The target is a polyketide cyclase/dehydrase from Halorhodospira.

Target sequence: MGSTLSPGTGATQGRRCGLIDHGGTVQRPALEVGLDTSAAPQRLWEVLIDTHQWPVWGPSVREVVSADRYIGAGSTGWVVVIGVGVRVGFRITAFEPGRRWCWSVARLPATGHRVDPLPGGGGRVVFELPRWAFAYTPVCRAACRRIVRMAQEE

Starting minibinder sequence: MSEEDVDLEELESYAKLYEKILSNPGYVEEIKKELRKWLKEDGDDDEEESEELVESVLEFFESKLKYKRKILEKYEKLLER

A model of the two together, with the target as the first chain:
């Protein structure tokens, strides 16, 4: 359902993660932060979609309240903001099984999350950020490191 | 502006929420405290790097607020004239 790629319209794939903000404009992620690993792409993916793991690798989230432990297309819920216990709503706005998901948080397009298989085995976890969120880049690098660690199972 | 993409009341509610959090020194200190705790659970003892990440999260929250206000201001101008 959300897993189908459209080779002839690859540019329009930008509608998947917080990259499209209006009238059909095809956009690419403004910023990407990624990390390569020997961990299997499937393991990276499992860490990314399990809401119980989000507080472990995502420092701004203390807890997730959702009917879906493992997110899918259209999943919704609340994230509890670290430090203050306030809940803000989220919605999964794009979901490509095994490959990519994006969300909106507090009614703004937020990060995208992608797993790229590598030719020699292993994978790459990638965070996609809108330009207005460039200050979050160091946090995304830290999140990548944690996700890779978790995917390697220590 | 596309009404399917914007709920102005909800967007304003969130802007006010972030504004309340960021303007309250007690909330900001609690956020910093919990972030530092989270960073220590990772086993990273580099205090300078930890403070950089703490500031990065707070700047991200401020960027969210600024962007929400920018959107709200844009719609306010369109509705006025």
């Amino acid at each position: 359902m959300g897993s189908t790629l459209s080779p002839g319209t690859g540019a329009t794939q930008g509608r998947r993660c917080g990259l499209i903000d209006h009238g059909g404009t095809v956009q690419r992620p403004a910023l990407e932060v990624g990390l390569d690993t020997s961990a299997a792409p499937q393991r990276l993916w499992e860490v990314l979609i399990d809401t119980h793991q989000w507080p472990v690798w995502g420092p701004s989230v203390r807890e997730v309240v959702s009917a879906d432990r493992y997110i899918g297309a259209g999943s919704t819920g609340w994230v509890v903001v670290i430090g203050v216990g306030v809940r803000v709503g989220f919605r999964i706005t794009a979901f490509e099984p095994g490959r990519r998901w994006c969300w909106s948080v507090a009614r703004l397009p937020a990060t995208g999350h992608r797993v790229d298989p590598l030719p020699g085995g292993g994978g790459r976890v990638v965070f996609e950020l809108p330009r207005w969120a460039f200050a979050y880049t160091p946090v995304c690098r830290a999140a990548c490191r944690r996700i890779v660690r978790m995917a390697q199972e220590e | 502006m596309s009404e399917e993409d914007v709920d102005l009341e909800e967007l304003e509610s969130y802007a006010k929420l972030y504004e309340k959090i960021l303007s309250n020194p007690g909330y900001v200190e609690e956020i910093k405290k919990e972030l530092r705790k989270w960073l220590k659970e990772d086993g990273d003892d580099d205090e300078e790097e930890s403070e950089e990440l703490v500031e990065s999260v707070l700047e991200f929250f401020e960027s969210k607020l600024k962007y929400k206000r920018k959107i709200l201001e844009k719609y306010e101008k369109l509705l006025e004239r």

Every structure and outcome here is a computer prediction, and none has been measured in a laboratory.

The first variant changes D to F at position 45 of the binder, a loop residue with no steady contact with the target. It ranks far lower than the starting design, which remains the current lead. No reliable binding arrangement is predicted. The loop may not accommodate a rigid aromatic ring in place of a small acid, but there are no contacts to confirm this.

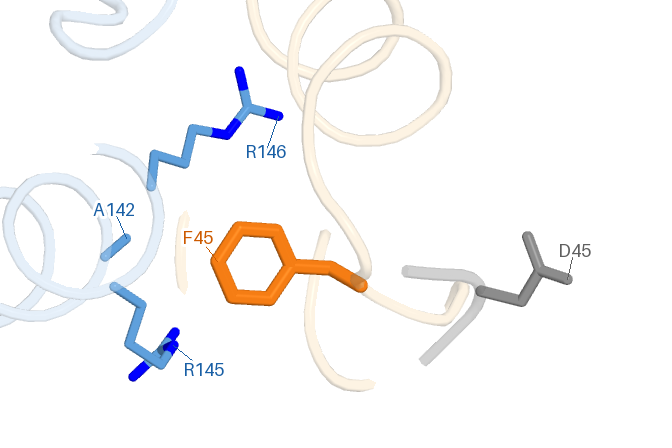
D to F at position 45, overlaid on the earlier design near target A142, R145 and R146, with the old side chain gray, the new one orange and target residues blue. Only one of the repeated predictions is pictured each time, with dashes for its possible hydrogen bonds; some don't hold up in repeat predictions, and the text doesn't count them.

On the binder's first helix, L11 only grazes target R107. Changing L to Y at position 11 leaves predicted affinity about the same. The tyrosine rests against R107 and hydrogen bonds to its backbone, but these added contacts bring no clear benefit, and the leucine stays.

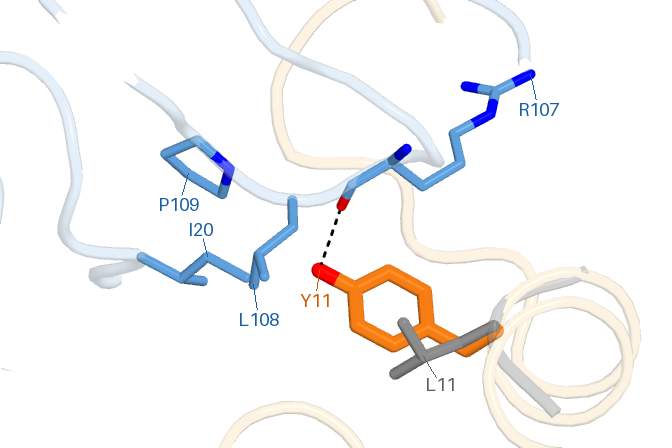
L to Y at position 11, with target I20, R107, L108 and P109.

Y67, on the binder's third helix, lies against target L108 and W132. The mutation Y to F at position 67 is predicted to be harmless, though no improvement, and is not kept. Phenylalanine touches the same residues, which suggests that the tyrosine hydroxyl contributes little.

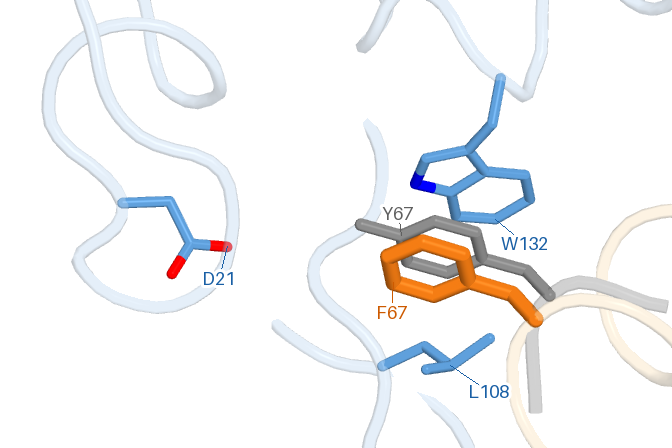
Y to F at position 67, with target D21, L108 and W132.

The next variant combines W to H at position 38 with K to I at position 64. W38, on the binder's second helix, contacts target W57, P59 and R146 and hydrogen bonds to the backbone of target P55 and V56, while its own backbone bonds to R146. Binder K64, on the third helix, touches target W132.

Predicted affinity decreases, and both mutations are dropped. H38 touches only target I82, while I64 reaches target L108 as well as W132. Binder E34 gains polar contacts with target R62 and G83, and binder F61 leaves target S60. Losing the tryptophan's network is a plausible cause, although the two mutations cannot be separated.

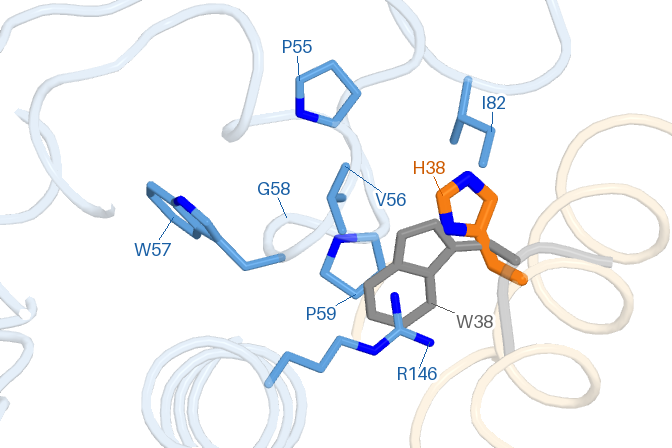
W to H at position 38, with target P55, V56, W57, G58, P59, I82 and R146.

Another pairing is D to M at position 45 and K to H at position 68. Binder D45 has no steady partner, whereas K68, on the third helix, touches target A106 and L108 and hydrogen bonds to the A106 backbone. This variant ranks higher and becomes the current lead, carrying both mutations forward.

M45 just brushes target R145, and H68 keeps the hydrogen bond and the L108 contact. Elsewhere, binder E34 gains a salt bridge to target R62 and a hydrogen bond to the backbone of target G83. These may help, though they also appeared in the previous, lower-ranked variant. Neither mutation can take the credit alone, but the loop evidently tolerates flexible methionine in this setting.

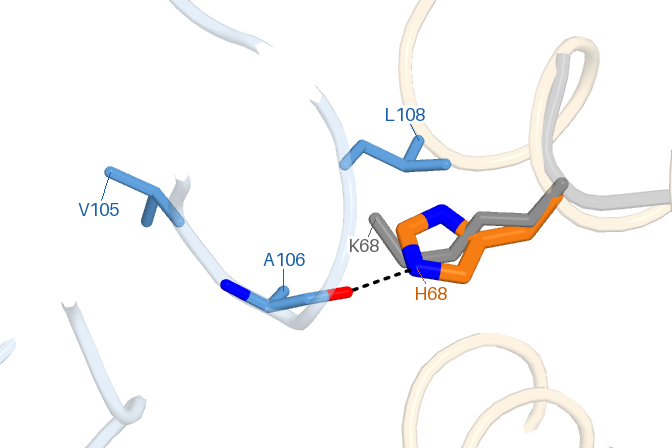
K to H at position 68, with target V105, A106 and L108.

E to T at position 10 is tried together with I to P at position 31. Binder E10, on the first helix, forms a salt bridge with target R107, and binder I31, on the second, sits against target I82, G83 and V84. The variant ranks far lower, with no dependable model of the complex, and is discarded. Threonine removes a charge pair and proline tends to break helices, so either could be responsible.

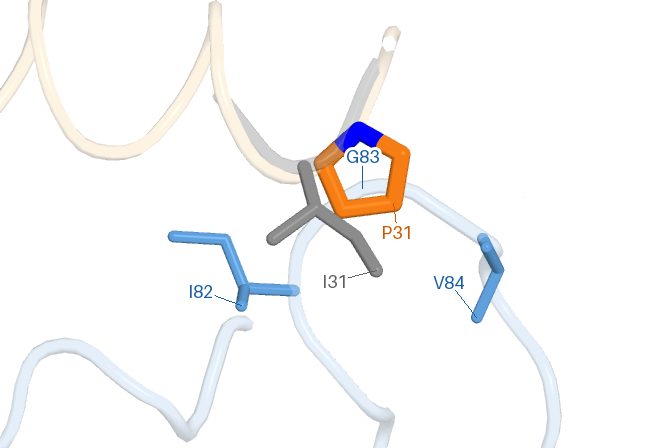
I to P at position 31, overlaid on the earlier design beside target I82, G83 and V84.

A single mutation, I to S at position 31, alters that same contact with target I82, G83 and V84. It is predicted to be very harmful, again leaving the binder without a reliable placement, so I31 stays. A small polar side chain probably cannot cover this greasy target loop, and it may also weaken the binder's own core.

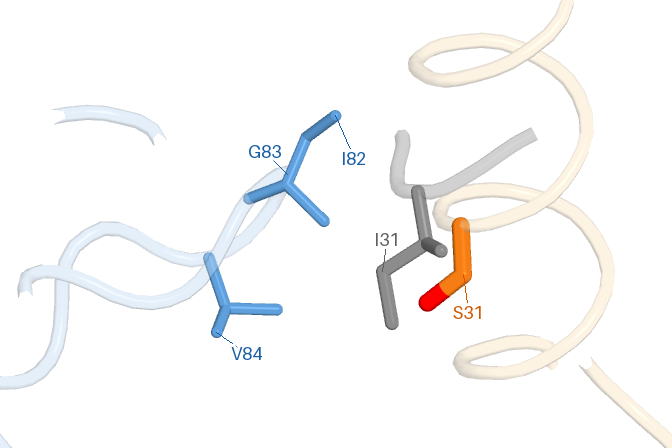
I to S at position 31, overlaid on the earlier design beside target I82, G83 and V84.

Next comes Y to Q at position 67, replacing the ring that meets target L108 and W132. Predicted affinity increases, and this variant becomes the current lead. Glutamine preserves both contacts, and the binder's neighboring K64 now reaches L108 too. As with phenylalanine, the tyrosine proves replaceable, and a slimmer neutral side chain may let this helix settle more comfortably.

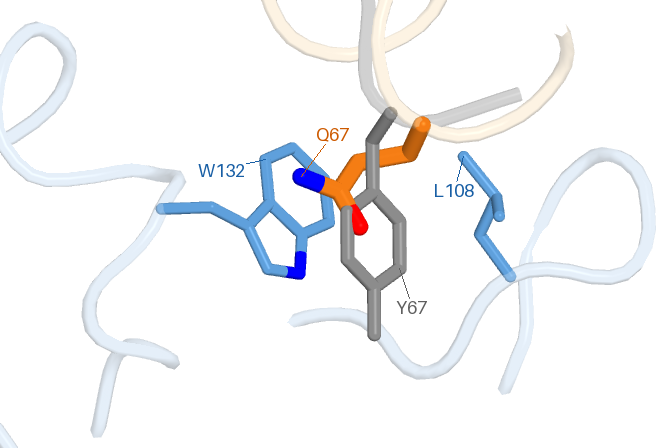
Y to Q at position 67, with target L108 and W132.

With binder Q67 now against target L108 and W132, the following variant changes Q to K at position 67. Its predicted affinity is far lower, so glutamine is retained. Lysine makes no steady contact. Binder L11 also loses target R107, and the hydrogen bonds from binder W38 to target R146 and from binder S56 to target A135 disappear. Tyrosine, phenylalanine and glutamine are all neutral, so a positive charge here seems poorly suited to this hydrophobic patch.

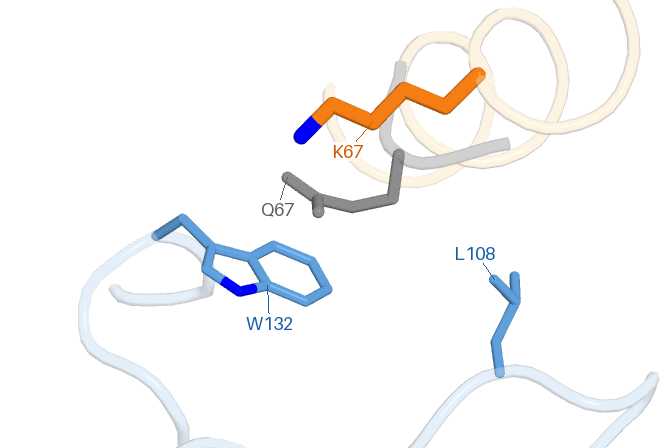
Q to K at position 67, with target L108 and W132.

On the binder's first helix, Y14 nestles against target V88, A106 and R107 and hydrogen bonds to the backbone of target G89. The variant with Q in its place, Y to Q at position 14, ranks far lower and is set aside. Glutamine retains only A106. Binder I21 and I31 lose target V84 and G83 respectively, and a new salt bridge from binder D7 to target R107 does not compensate. This site appears to need the broad ring and long reach that were dispensable at position 67.

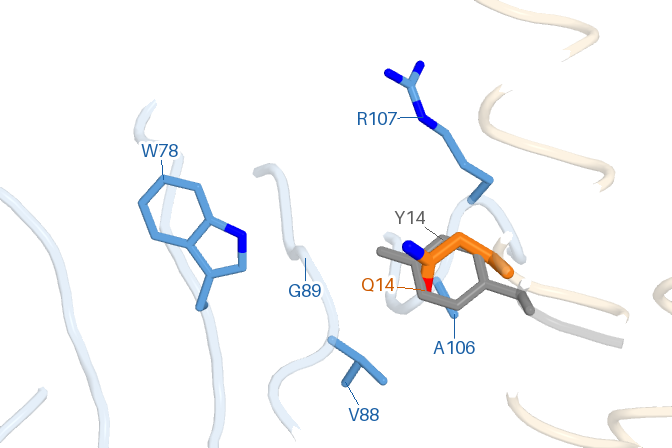
Y to Q at position 14, with target W78, V88, G89, A106 and R107.

The mutation K to A at position 64 shortens a binder side chain that now touches target L108 and W132. It is predicted to be helpful and joins the current lead. Alanine keeps only W132. Farther away, binder W38 gains target A142, while binder I31 gives up target G83 and V84. The contacts alone do not explain the gain, but alanine favors helices, and removing a positive charge beside a hydrophobic patch may help.

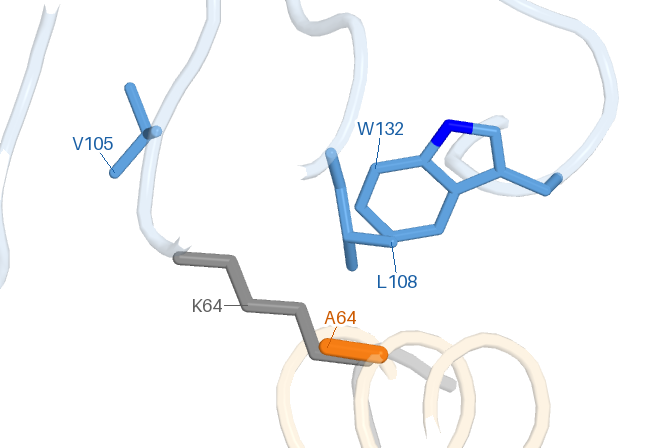
K to A at position 64, with target V105, L108 and W132.

Binder E30, on the second helix, leans on target G83. With E to Q at position 30, predicted affinity is essentially unchanged, and the current lead stands. Glutamine makes the same contact, so the charge seems unimportant here.

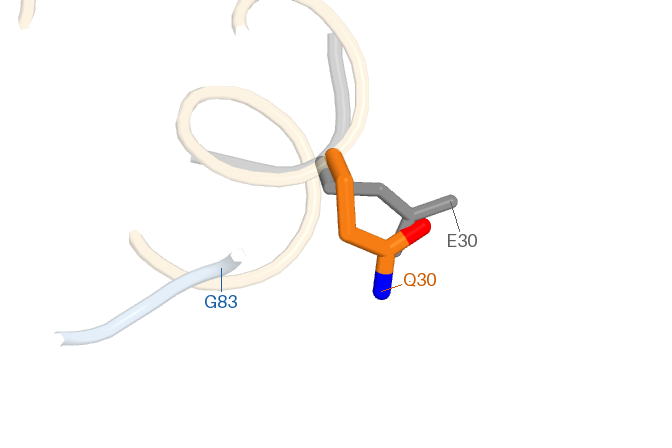
E to Q at position 30, with target G83.

The next variant joins E to P at position 34 with E to D at position 59. Binder E34, on the second helix, pairs with target R62, touches target I82 and hydrogen bonds to the backbone of target G83. Binder E59, on the third helix, only skims target A135.

The pair ranks lower and is not adopted. P34 keeps just I82, while D59 still skims A135. Binder I21, Y27 and E30 lose their hold on target G83 or V84, although binder I31 regains V84. Lost polar contacts and a proline-distorted helix are likely causes, but the effect of D59 is not isolated.

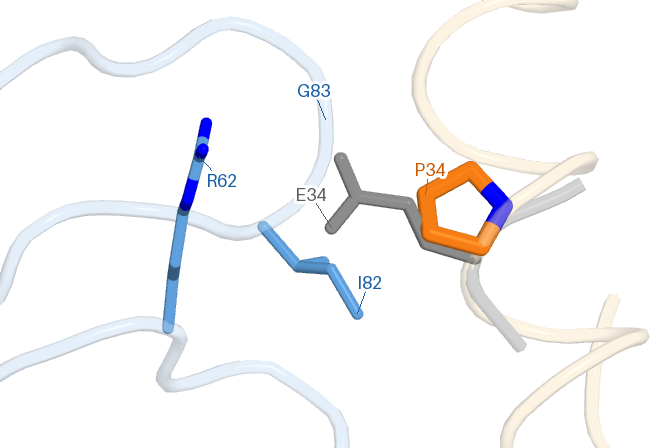
E to P at position 34, with target R62, I82 and G83.

E to I at position 34 is then combined with A to I at position 64, changing the binder's contacts with target R62, I82 and G83 at one site and target W132 at the other. Predicted affinity decreases sharply, and neither mutation is kept. I34 touches I82 but cannot make the salt bridge or hydrogen bond, while I64 adds target L108. Both variants lacking E34 rank lower, but so do both containing I64, so the blame remains uncertain.

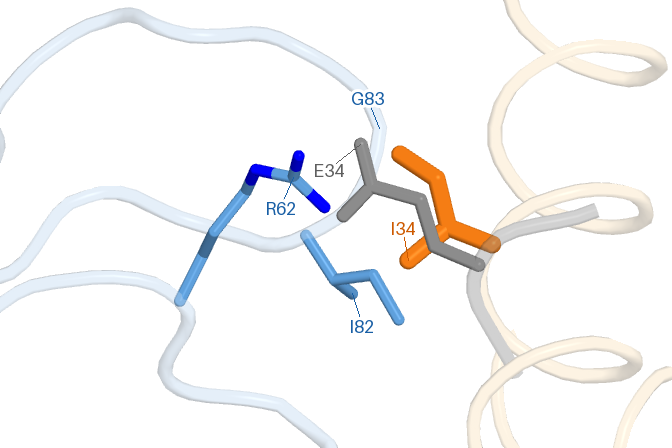
E to I at position 34, with target R62, I82 and G83.

E to R at position 49 reverses the charge of a residue on the binder's third helix that forms a salt bridge with target R145. The variant ranks about level with the current lead, which stays in place. R49 puts a positive charge near R145 with no evident penalty, perhaps because these flexible side chains are screened by water.

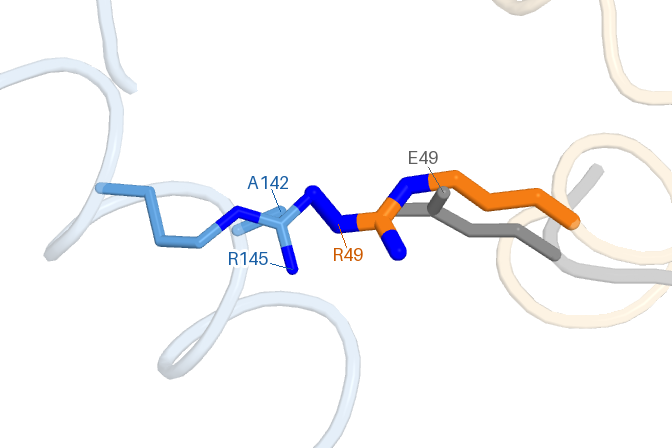
E to R at position 49, with target A142 and R145.

Along the same binder helix, S56 touches target P138 and hydrogen bonds to the backbone of target A135. Predicted affinity is lower with S to V at position 56, so serine remains. Valine contacts target Y136 and V139 instead. Binder I31 and W38 pick up contacts, but binder I21 and E52 lose theirs, and binder E34 loses its bond to target G83. A branched side chain without a hydroxyl probably nudges the helix out of place.

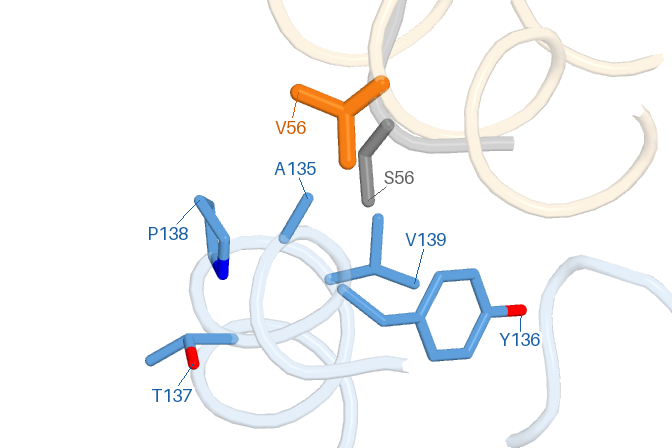
S to V at position 56, with target A135, Y136, T137, P138 and V139.

Binder D42, on the second helix, forms salt bridges with target R146 and R149. Changing D to L at position 42 is predicted to be strongly harmful, and the mutation is dropped. Leucine still touches R146, but the binder shifts, and its W38 loses contact with target A142 and hydrogen bonds to target V56 and R146. The acid seems to satisfy the arginines and help hold the tryptophan in position.

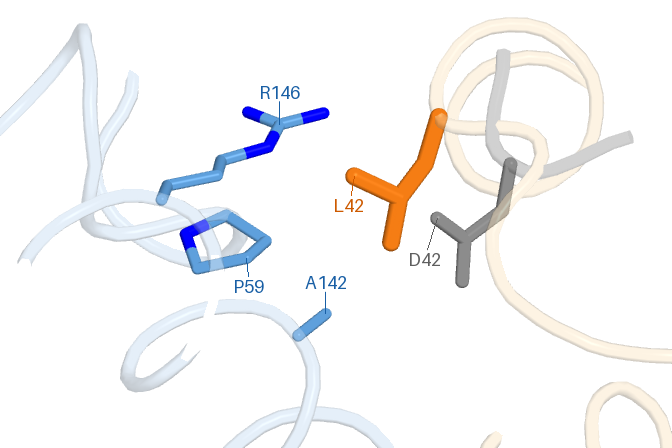
D to L at position 42, with the earlier binder overlaid on the new arrangement near target P59, A142 and R146.

The best design overall carries D to M at position 45, K to A at position 64, Y to Q at position 67 and K to H at position 68. It ranks far higher than the starting design, and its interface is modelled with confidence.

Final sequence: MSEEDVDLEELESYAKLYEKILSNPGYVEEIKKELRKWLKEDGDMDEEESEELVESVLEFFESALKQHRKILEKYEKLLER

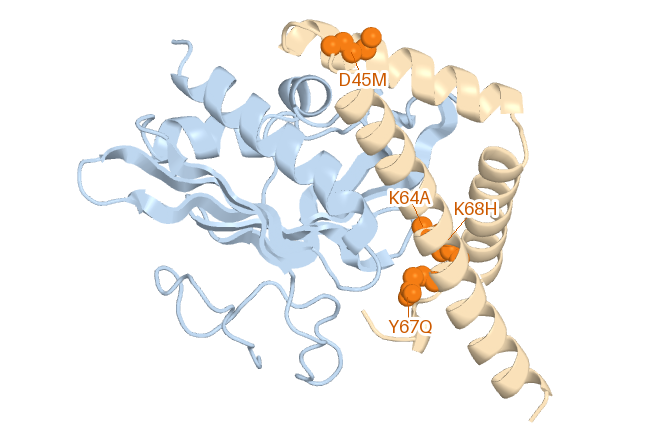
The whole final complex, with the target pale blue, the binder pale orange and side chains that differ from the start as orange spheres.

Against this target, the predictions favor keeping tyrosine at binder position 14 to reach target V88, G89 and R107, a hydrophobic side chain at 31 against target I82, an acid at 42 facing target R146 and R149, and a small hydrogen-bonding residue at 56 beside target A135. Binder W38 and E34 also appear important, though each was changed only alongside another mutation. Near target L108 and W132, modest neutral side chains fare best, with alanine at binder position 64 and glutamine at 67. Binder positions 11, 30 and 49 tolerate the substitutions tried.

The predictions argue against lysine at binder position 67, phenylalanine at 45 and, less certainly, isoleucine at 64 or proline within the second helix. They also disfavor trading the polar contacts at 42 and 56 for hydrophobic bulk.